Mutating a minibinder against a SoxY domain protein

The target is a bacterial Ig-like SoxY domain-containing protein.

Target sequence: MSRRQMLWRVGAAGLVALWPAGGWTTQETVQQAIRQRIGAREPQAGGMTVTLPKIAETGNSVPLTVTVDSAMTREDHVLRIHVFVPGNPEPVAATYHLGVRAGKAQIGTQIRLARSQTVLAMAEMNDGSVRSGSASIIVTLGACVDEIWTD

Starting binder sequence: EVNLGRPMFELIGIHVVAILVDPDDPNRKKILESRDFIYRGEEDRIKADAFAEELFRKYEDKYENLVVVVEPIFANGEPPHSEERGPYEPKKQ

The two are predicted to dock like this:
């Protein structure tokens, strides 16, 4: 049973159809999502890698790997990894809470991209610091075909 | 100038899931518990985030290899990847 079937059952009362489309796809929306997660801390670029294909024919399911340079010890470990997608209407793709012994400081997933963009990841470290990394991708078809090749 | 992606990416829910990642085989995962939240506004995101922290605390003393994931549910979207995906293979280095 898929989550789409679960959403269909919930949506029978029209809840999905009545919710406003946020209407916000701007950089301000992603800045708010970042601020809500890391507050006033200044992310420092480096110490992690975001891996995406350089080009995807569709944005429906794009592979993503995030690796943080951390040994995952009590003295040096990742608490959370946030993935942001500024070109999407919803700017937060996922948040991961990691146990110290969850394996290496790495997550692998598929993400949905509305259009070509730079995907941003931030890792909150146990010492209170925040690391960041990014990767850019071109999405040729799928969710935003007109935007890909008009500009 | 037209927002062509809005119906496809309308946020309608939030999926929270606790998984165990096999420390000897990162391609193997076990789902412990999950919950979906209907999204009507930011208050529901706060509830989902609070549940994720509760779920992490619930299992962290029992399991060393715990990961808790919070991810959106979109209208007419694919199922949450954290539950349906086995091993994830990067296509490039």
């Amino acid at each position: 049973m898929s989550r789409r079937q679960m959403l269909w059952r919930v949506g029978a009362a029209g809840l999905v159809a009545l919710w406003p489309a946020g209407g916000w796809t701007t950089q301000e929306t992603v800045q708010q999502a970042i601020r809500q997660r890391i507050g006033a801390r200044e992310p420092q670029a480096g110490g992690m890698t975001v891996t995406l294909p350089k080009i995807a024919e569709t944005g429906n399911s794009v592979p993503l790997t995030v690796t943080v340079d951390s040994a995952m010890t009590r003295e040096d470990h990742v608490l959370r990894i946030h993935v942001f997608v500024p070109g999407n209407p919803e700017p937060v793709a996922a948040t991961y809470h990691l146990g110290v012994r969850a394996g290496k400081a790495q997550i692998g997933t598929q993400i949905r991209l509305a259009r070509s963009q730079t995907v941003l990841a931030m890792a909150e470290m146990n010492d209170g610091s925040v690391r960041s990394g990014s990767a850019s991708i071109i999405v040729t078809l799928g969710a935003c075909v007109d935007e890909i090749w008009t500009d | 100038e037209v927002n062509l992606g809005r119906p496809m990416f309308e946020l309608i829910g939030i999926h929270v899931v606790a998984i165990l990642v096999d420390p000897d085989d990162p391609n193997r995962k076990k789902i412990l518990e999950s919950r979906d939240f209907i999204y009507r506004g930011e208050e529901d995101r706060i509830k989902a985030d609070a549940f994720a922290e509760e779920l992490f605390r619930k299992y962290e003393d029992k399991y060393e290899n715990l990961v808790v994931v919070v991810e959106p549910i979109f209208a007419n979207g694919e199922p949450p990847h954290s539950e349906e995906r086995g091993p994830y293979e990067p296509k490039k280095q």

Every structure and binding outcome described here is a computer prediction, not a measurement.

The first design mutates the starting binder, our initial reference, at two places: aspartate 36 to glycine in the second strand, and arginine 45 to glutamine in the first helix. Asp36 has no lasting target contact, while Arg45 forms a salt bridge with target Glu90 and lies near the like-charged target Arg37. Predicted binding is greatly reduced. The mutant cannot be placed reliably on the target, so there are no contacts to interpret. Glycine may destabilize the strand, but neither mutation can be blamed alone.

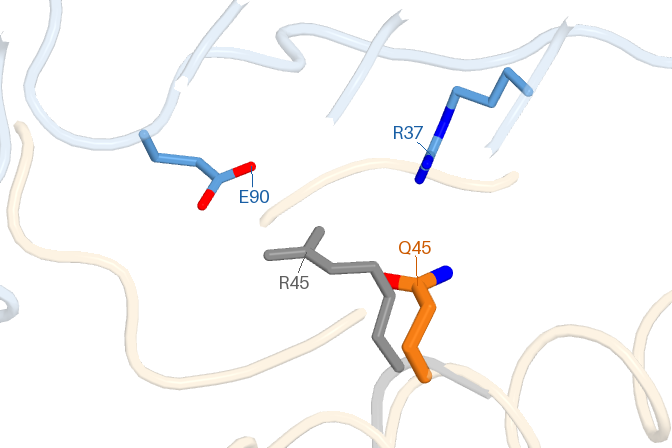
Arginine 45 to glutamine, overlaid on the reference pose, with the old side chain in gray, the new one in orange, and target Arg37 and Glu90 in blue. In every panel, a dashed line is a polar contact in that particular model; some don't hold up in repeat predictions, and the text doesn't count them.

The next design changes glutamate 78 to glycine, at a binder loop position that only grazes target Arg112. Predicted binding is essentially unchanged, and the reference stays. Gly78 has no regular partner, but the binder shifts, bringing its Pro26 against target Gly108 and its His81 against target Ile111. The glutamate probably contributes little.

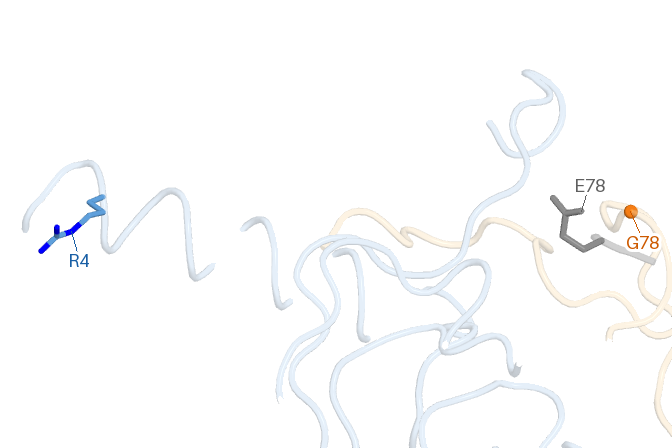
Glutamate 78 to glycine, shown with target Arg4.

Two binder loop mutations follow together, aspartate 25 to asparagine and lysine 92 to tyrosine. Neither original residue stays in touch with the target. This design comes out far ahead in the prediction and becomes the reference, carrying both mutations forward. The new residues also lack stable contacts, but the pose changes. Binder Phe74 now meets target Arg112, binder Asn76 gains a backbone hydrogen bond to that arginine, and binder His81 stops packing against target Gln110 and rests on target Tyr96. The benefit seems indirect and cannot be assigned to either mutation.

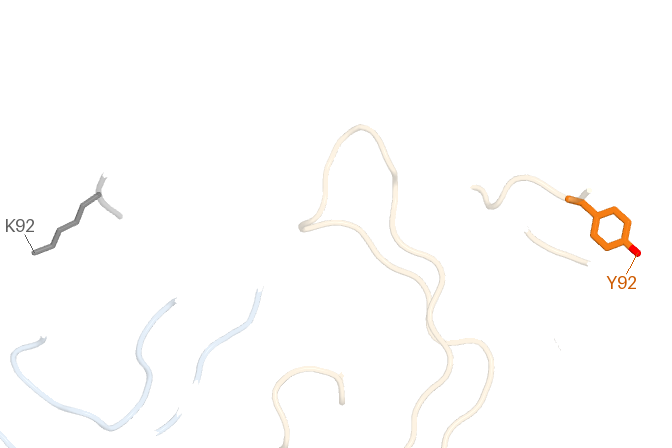
Lysine 92 to tyrosine, with the old binder overlaid on the new pose and no target residue near enough to draw.

On this reference, a design changes phenylalanine 74 to leucine and histidine 81 to tyrosine. Phe74, in the binder's third strand, lies against target Glu90 and Arg112, and His81, in a loop, against target Tyr96. The pair is predicted to bind more weakly. Leu74 only brushes target Arg112, Tyr81 settles on target Gln110, and binder Asn76 loses its backbone hydrogen bond. Either mutation could be responsible.

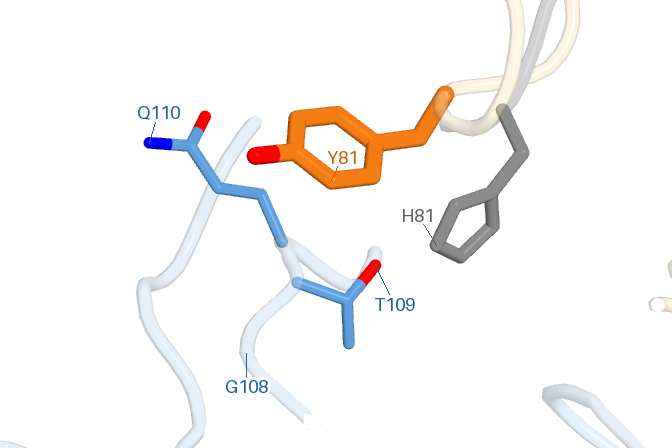
Histidine 81 to tyrosine near target Gly108, Thr109 and Gln110, with the old binder overlaid on the new pose.

Histidine 81 to tyrosine is then made alone, replacing the binder ring that rests on target Tyr96. Predicted affinity is much lower. Tyr81 instead hydrogen bonds to the backbone of target Gly108, the binder moves, and its Asn76 loses the backbone bond to target Arg112. The longer tyrosine probably fits this spot less well than histidine, and a new hydrogen bond need not make up for a disturbed interface.

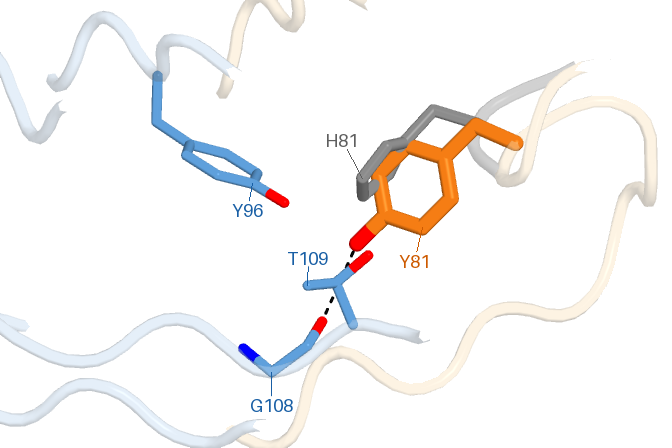
Histidine 81 to tyrosine, shown with target Tyr96, Gly108 and Thr109.

Another design combines histidine 81 to tyrosine with tyrosine 92 to lysine, restoring the starting residue there. In the reference, binder His81 contacts target Tyr96, and binder Tyr92 has no consistent partner. The combination falls far behind in the prediction. Tyr81 just skims target Gly108 and Thr109, and in the altered pose target Arg112 loses both its packing with binder Phe74 and the backbone bond from binder Asn76. Since Tyr81 alone is already very costly, this says little about position 92.

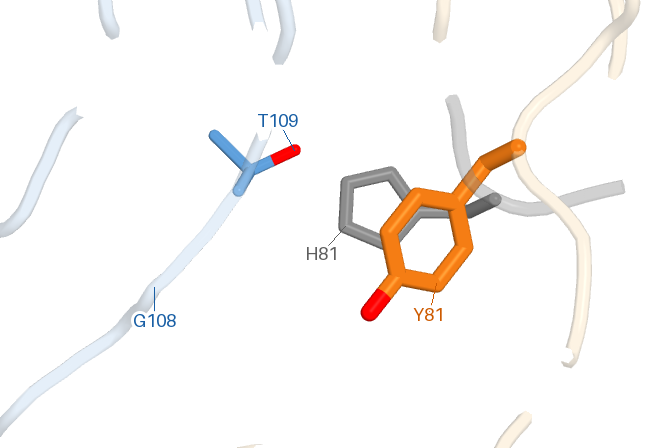
Histidine 81 to tyrosine beside target Gly108 and Thr109, with the old binder superimposed on the new pose.

Next, histidine 81 to tyrosine is paired with serine 82 to alanine. Of these neighbors in the binder loop, only His81 has a steady partner, target Tyr96. The pair is expected to hurt binding. Tyr81 keeps the Tyr96 contact, lies against target Thr109 and hydrogen bonds to the backbone of target Gly108, while Ala82 makes no lasting contact and binder Phe74 leaves target Arg112. Alanine may help the loop accommodate tyrosine in this reference, as the loss is smaller, but touching Tyr96 is evidently not enough.

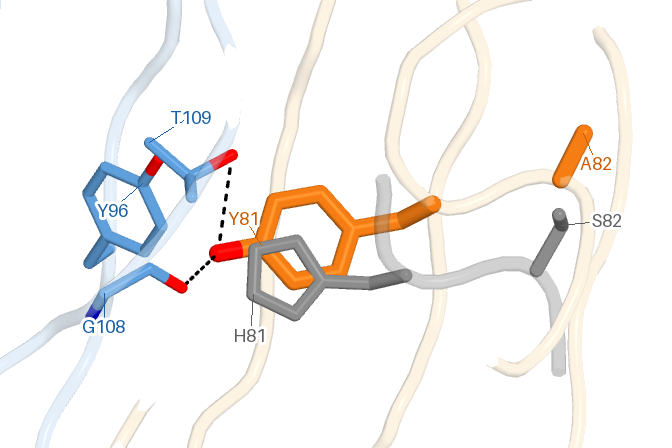
Histidine 81 to tyrosine and serine 82 to alanine, with target Tyr96, Gly108 and Thr109.

Glycine 41 to serine alters a binder loop residue with no stable target contact. Predicted binding is reduced. Ser41 finds no partner either, yet the binder repositions. Its Glu64 gains a backbone hydrogen bond with target Arg101, while its Val67 and His81 leave target Tyr96 and its Asn76 loses the backbone bond to target Arg112. Glycine permits backbone angles that serine adopts less readily, so the loop's shape may matter.

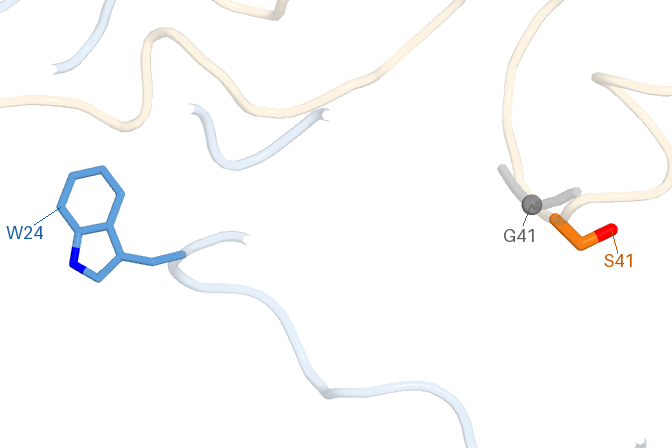
Glycine 41 to serine, shown with target Trp24.

In the binder's second strand, leucine 32 to isoleucine changes another residue without a regular target partner. This design is predicted to bind far more weakly. Ile32 gains no contact, and the shifted binder forms a salt bridge from its Glu78 to target Arg112 while losing the Asn76 backbone bond and the packing of His81 on target Tyr96. Direct contacts do not explain the result, though the different branching might disturb the binder's own packing.

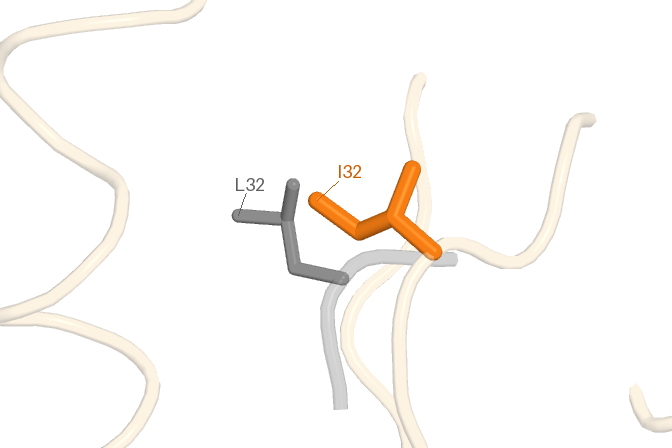
Leucine 32 to isoleucine, with no target residue close enough to show.

Proline 72 to isoleucine falls in the binder's third strand, where the proline lightly touches target Glu90, Val92 and Ala93. The prediction is about level, and the mutation is not kept. Ile72 packs against target Glu90 as binder Phe74 loses that contact. Binder Asn65 gains a backbone bond with target Arg101, but binder Glu64 and Asn76 lose theirs with target Ala102 and Arg112, respectively. Gains and losses plausibly cancel.

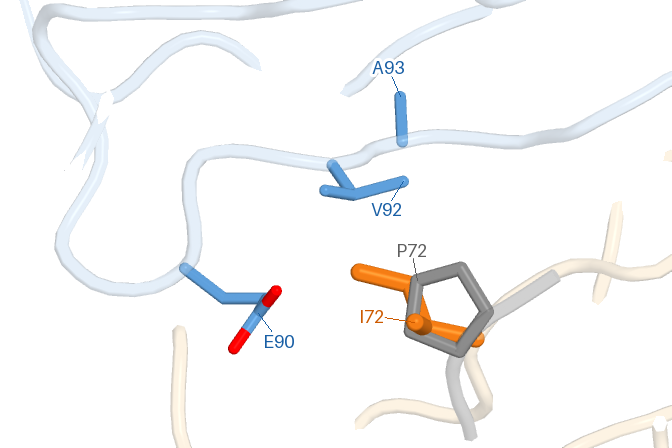
Proline 72 to isoleucine, with target Glu90, Val92 and Ala93.

The following design mutates glycine 5 to isoleucine, in a binder loop that grazes target Trp149. Predicted affinity is lower. Despite its bulk, Ile5 still only grazes the tryptophan, and the pose shifts. The branched side chain may restrict the loop without adding useful packing.

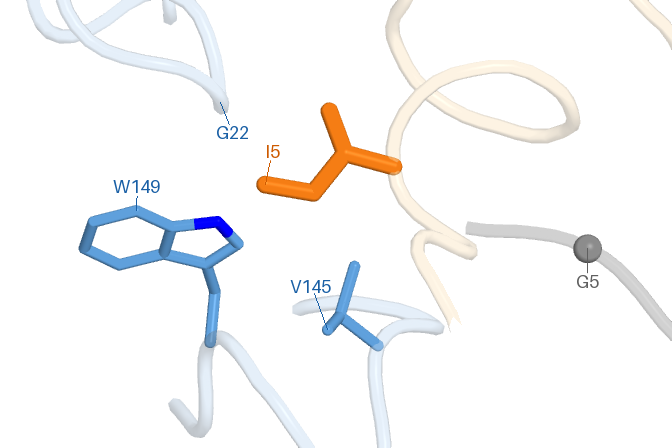
Glycine 5 to isoleucine near target Gly22, Val145 and Trp149, with the old binder overlaid on the new pose.

Alanine 52 to methionine lengthens a side chain in the binder's first helix that just reaches target His97. The design comes out behind in the prediction. Met52 does pack against His97, but binder Val68 loses its own packing there. As the binder moves, its Lys29 hydrogen bonds to the backbone of target Gly108 and its His81 meets target Gln110, while its Arg45 loses the salt bridge to target Glu90 and its Phe74 leaves target Arg112. The extra bulk seems to displace existing contacts.

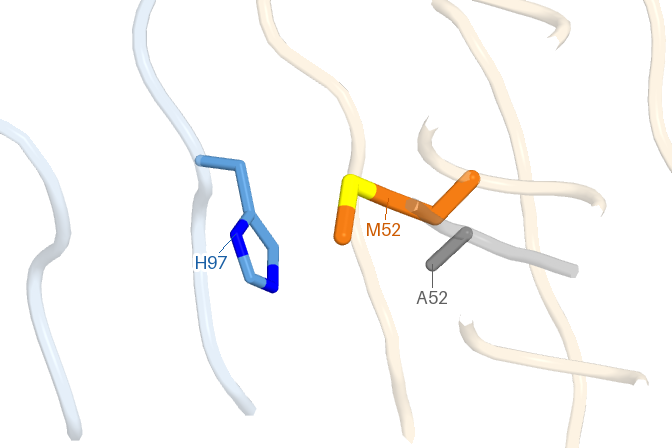
Alanine 52 to methionine, beside target His97.

Phenylalanine 74 to leucine is now made alone, replacing the binder ring that lies against target Glu90 and Arg112. Predicted binding is improved, and this design becomes the reference. Leu74 keeps the Glu90 contact, binder Leu11 joins it there, and binder Asn76 packs against target Arg112. The smaller hydrophobic side chain may let these residues settle closer. Binder Arg45 loses its salt bridge with target Glu90, which therefore appears dispensable. The result also points to Tyr81 as the liability in the earlier pairing with Leu74.

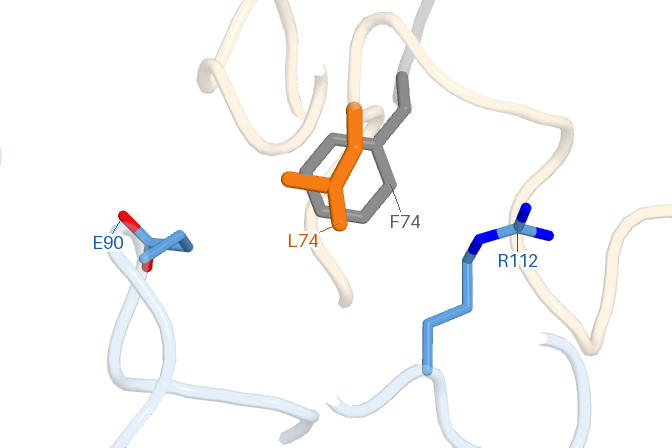
Phenylalanine 74 to leucine, with target Glu90 and Arg112.

With Leu74 in place, serine 82 to alanine changes a binder loop residue that has no persistent target contact. Predicted affinity stays about the same, so serine is retained. Ala82 likewise has no partner. Binder Asp61 gains a backbone hydrogen bond to target Arg101 while binder Asn76 loses its backbone bond to target Arg112, perhaps an even exchange.

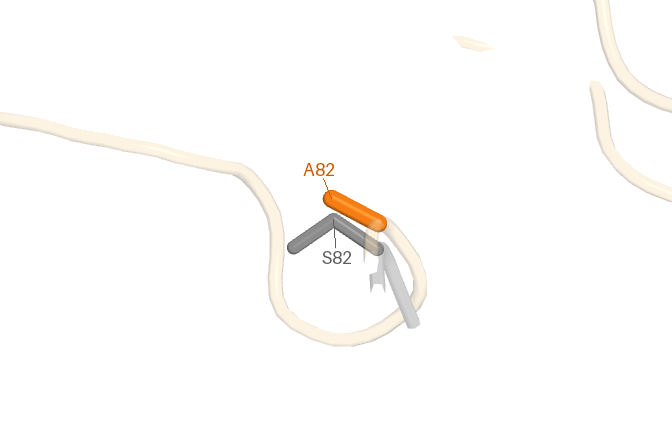
Serine 82 to alanine, with no target residue within drawing range.

Histidine 81 to tyrosine and serine 82 to alanine are then combined on the Leu74 reference, where binder His81 still rests on target Tyr96 and binder Ser82 has no regular partner. Predicted binding drops sharply. Neither new residue holds a target contact. The pose changes, and although binder Arg45 regains its salt bridge with target Glu90, binder Asn76 loses its hydrogen bonding and packing with target Arg112. Because Ala82 alone is neutral, tyrosine is again the likely cause.

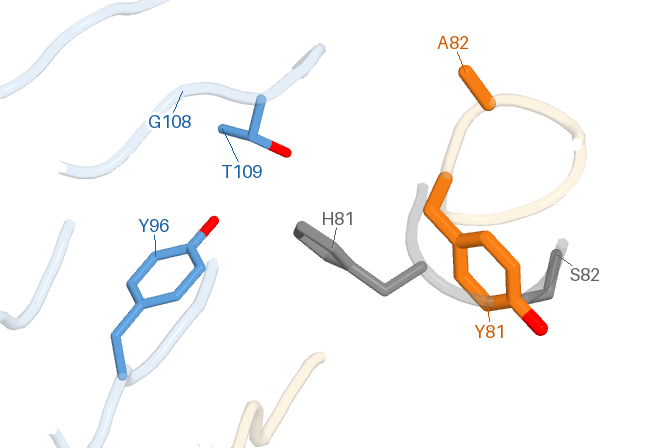
Histidine 81 to tyrosine and serine 82 to alanine, shown near target Tyr96, Gly108 and Thr109.

Asparagine 76 to valine replaces a binder loop residue that packs against target Arg112 and hydrogen bonds to it through both backbone and side chain. The mutation is expected to hurt greatly. Val76 only brushes target Asn60 and Arg112. In the shifted pose, binder Leu74 trades target Glu90 for Arg112 and binder Arg45 bridges to Glu90, while binder Phe9 and His81 lose target Asn88 and Tyr96, respectively. Valine's side chain cannot hydrogen bond, which probably loosens the loop's hold on the arginine.

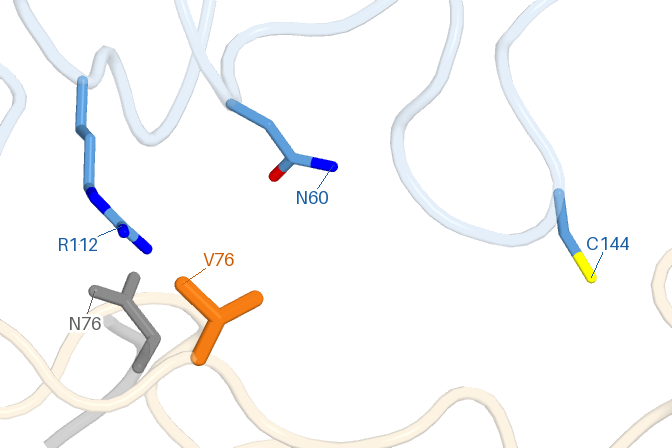
Asparagine 76 to valine, with target Asn60, Arg112 and Cys144.

The best design overall carries aspartate 25 to asparagine, phenylalanine 74 to leucine and lysine 92 to tyrosine, and it is predicted to bind far more tightly than the starting binder.

Final binder sequence: EVNLGRPMFELIGIHVVAILVDPDNPNRKKILESRDFIYRGEEDRIKADAFAEELFRKYEDKYENLVVVVEPILANGEPPHSEERGPYEPKYQ

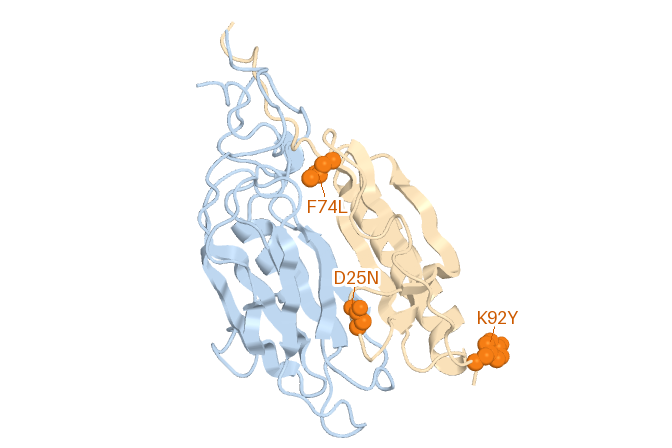
The final complex, with the target in pale blue, the binder in pale orange and the mutated side chains as orange spheres.

Against this target, the predictions favor a binder that pairs a strand with the target's backbone. Binder Glu64, Leu66, Val68 and Val70 form backbone hydrogen bonds with target Ala102, Gly99, His97 and Thr95, respectively. Hydrophobic side chains surround this pairing: binder Val67 and Val69 lie on target Tyr96, and binder Phe56 covers target His97, Leu98 and Gly99. Binder Phe9 nestles among target loop residues including Asn88, Pro89 and Arg112. None of these binder positions is mutated here, so their importance is inferred from the modelled structure.

Among the tested binder positions, the predictions favor leucine over phenylalanine at 74 against target Glu90, a hydrogen-bonding asparagine at 76 against target Arg112, histidine at 81 against target Tyr96, and a small residue at 52 near target His97. They also favor keeping Asn25 and Tyr92 together. They disfavor tyrosine at 81, valine at 76, methionine at 52 and the combination of Gly36 with Gln45. Binder Gly5, Leu32 and Gly41 are also preferred over the replacements tried, a reminder that a residue with little or no target contact can still matter to predicted binding.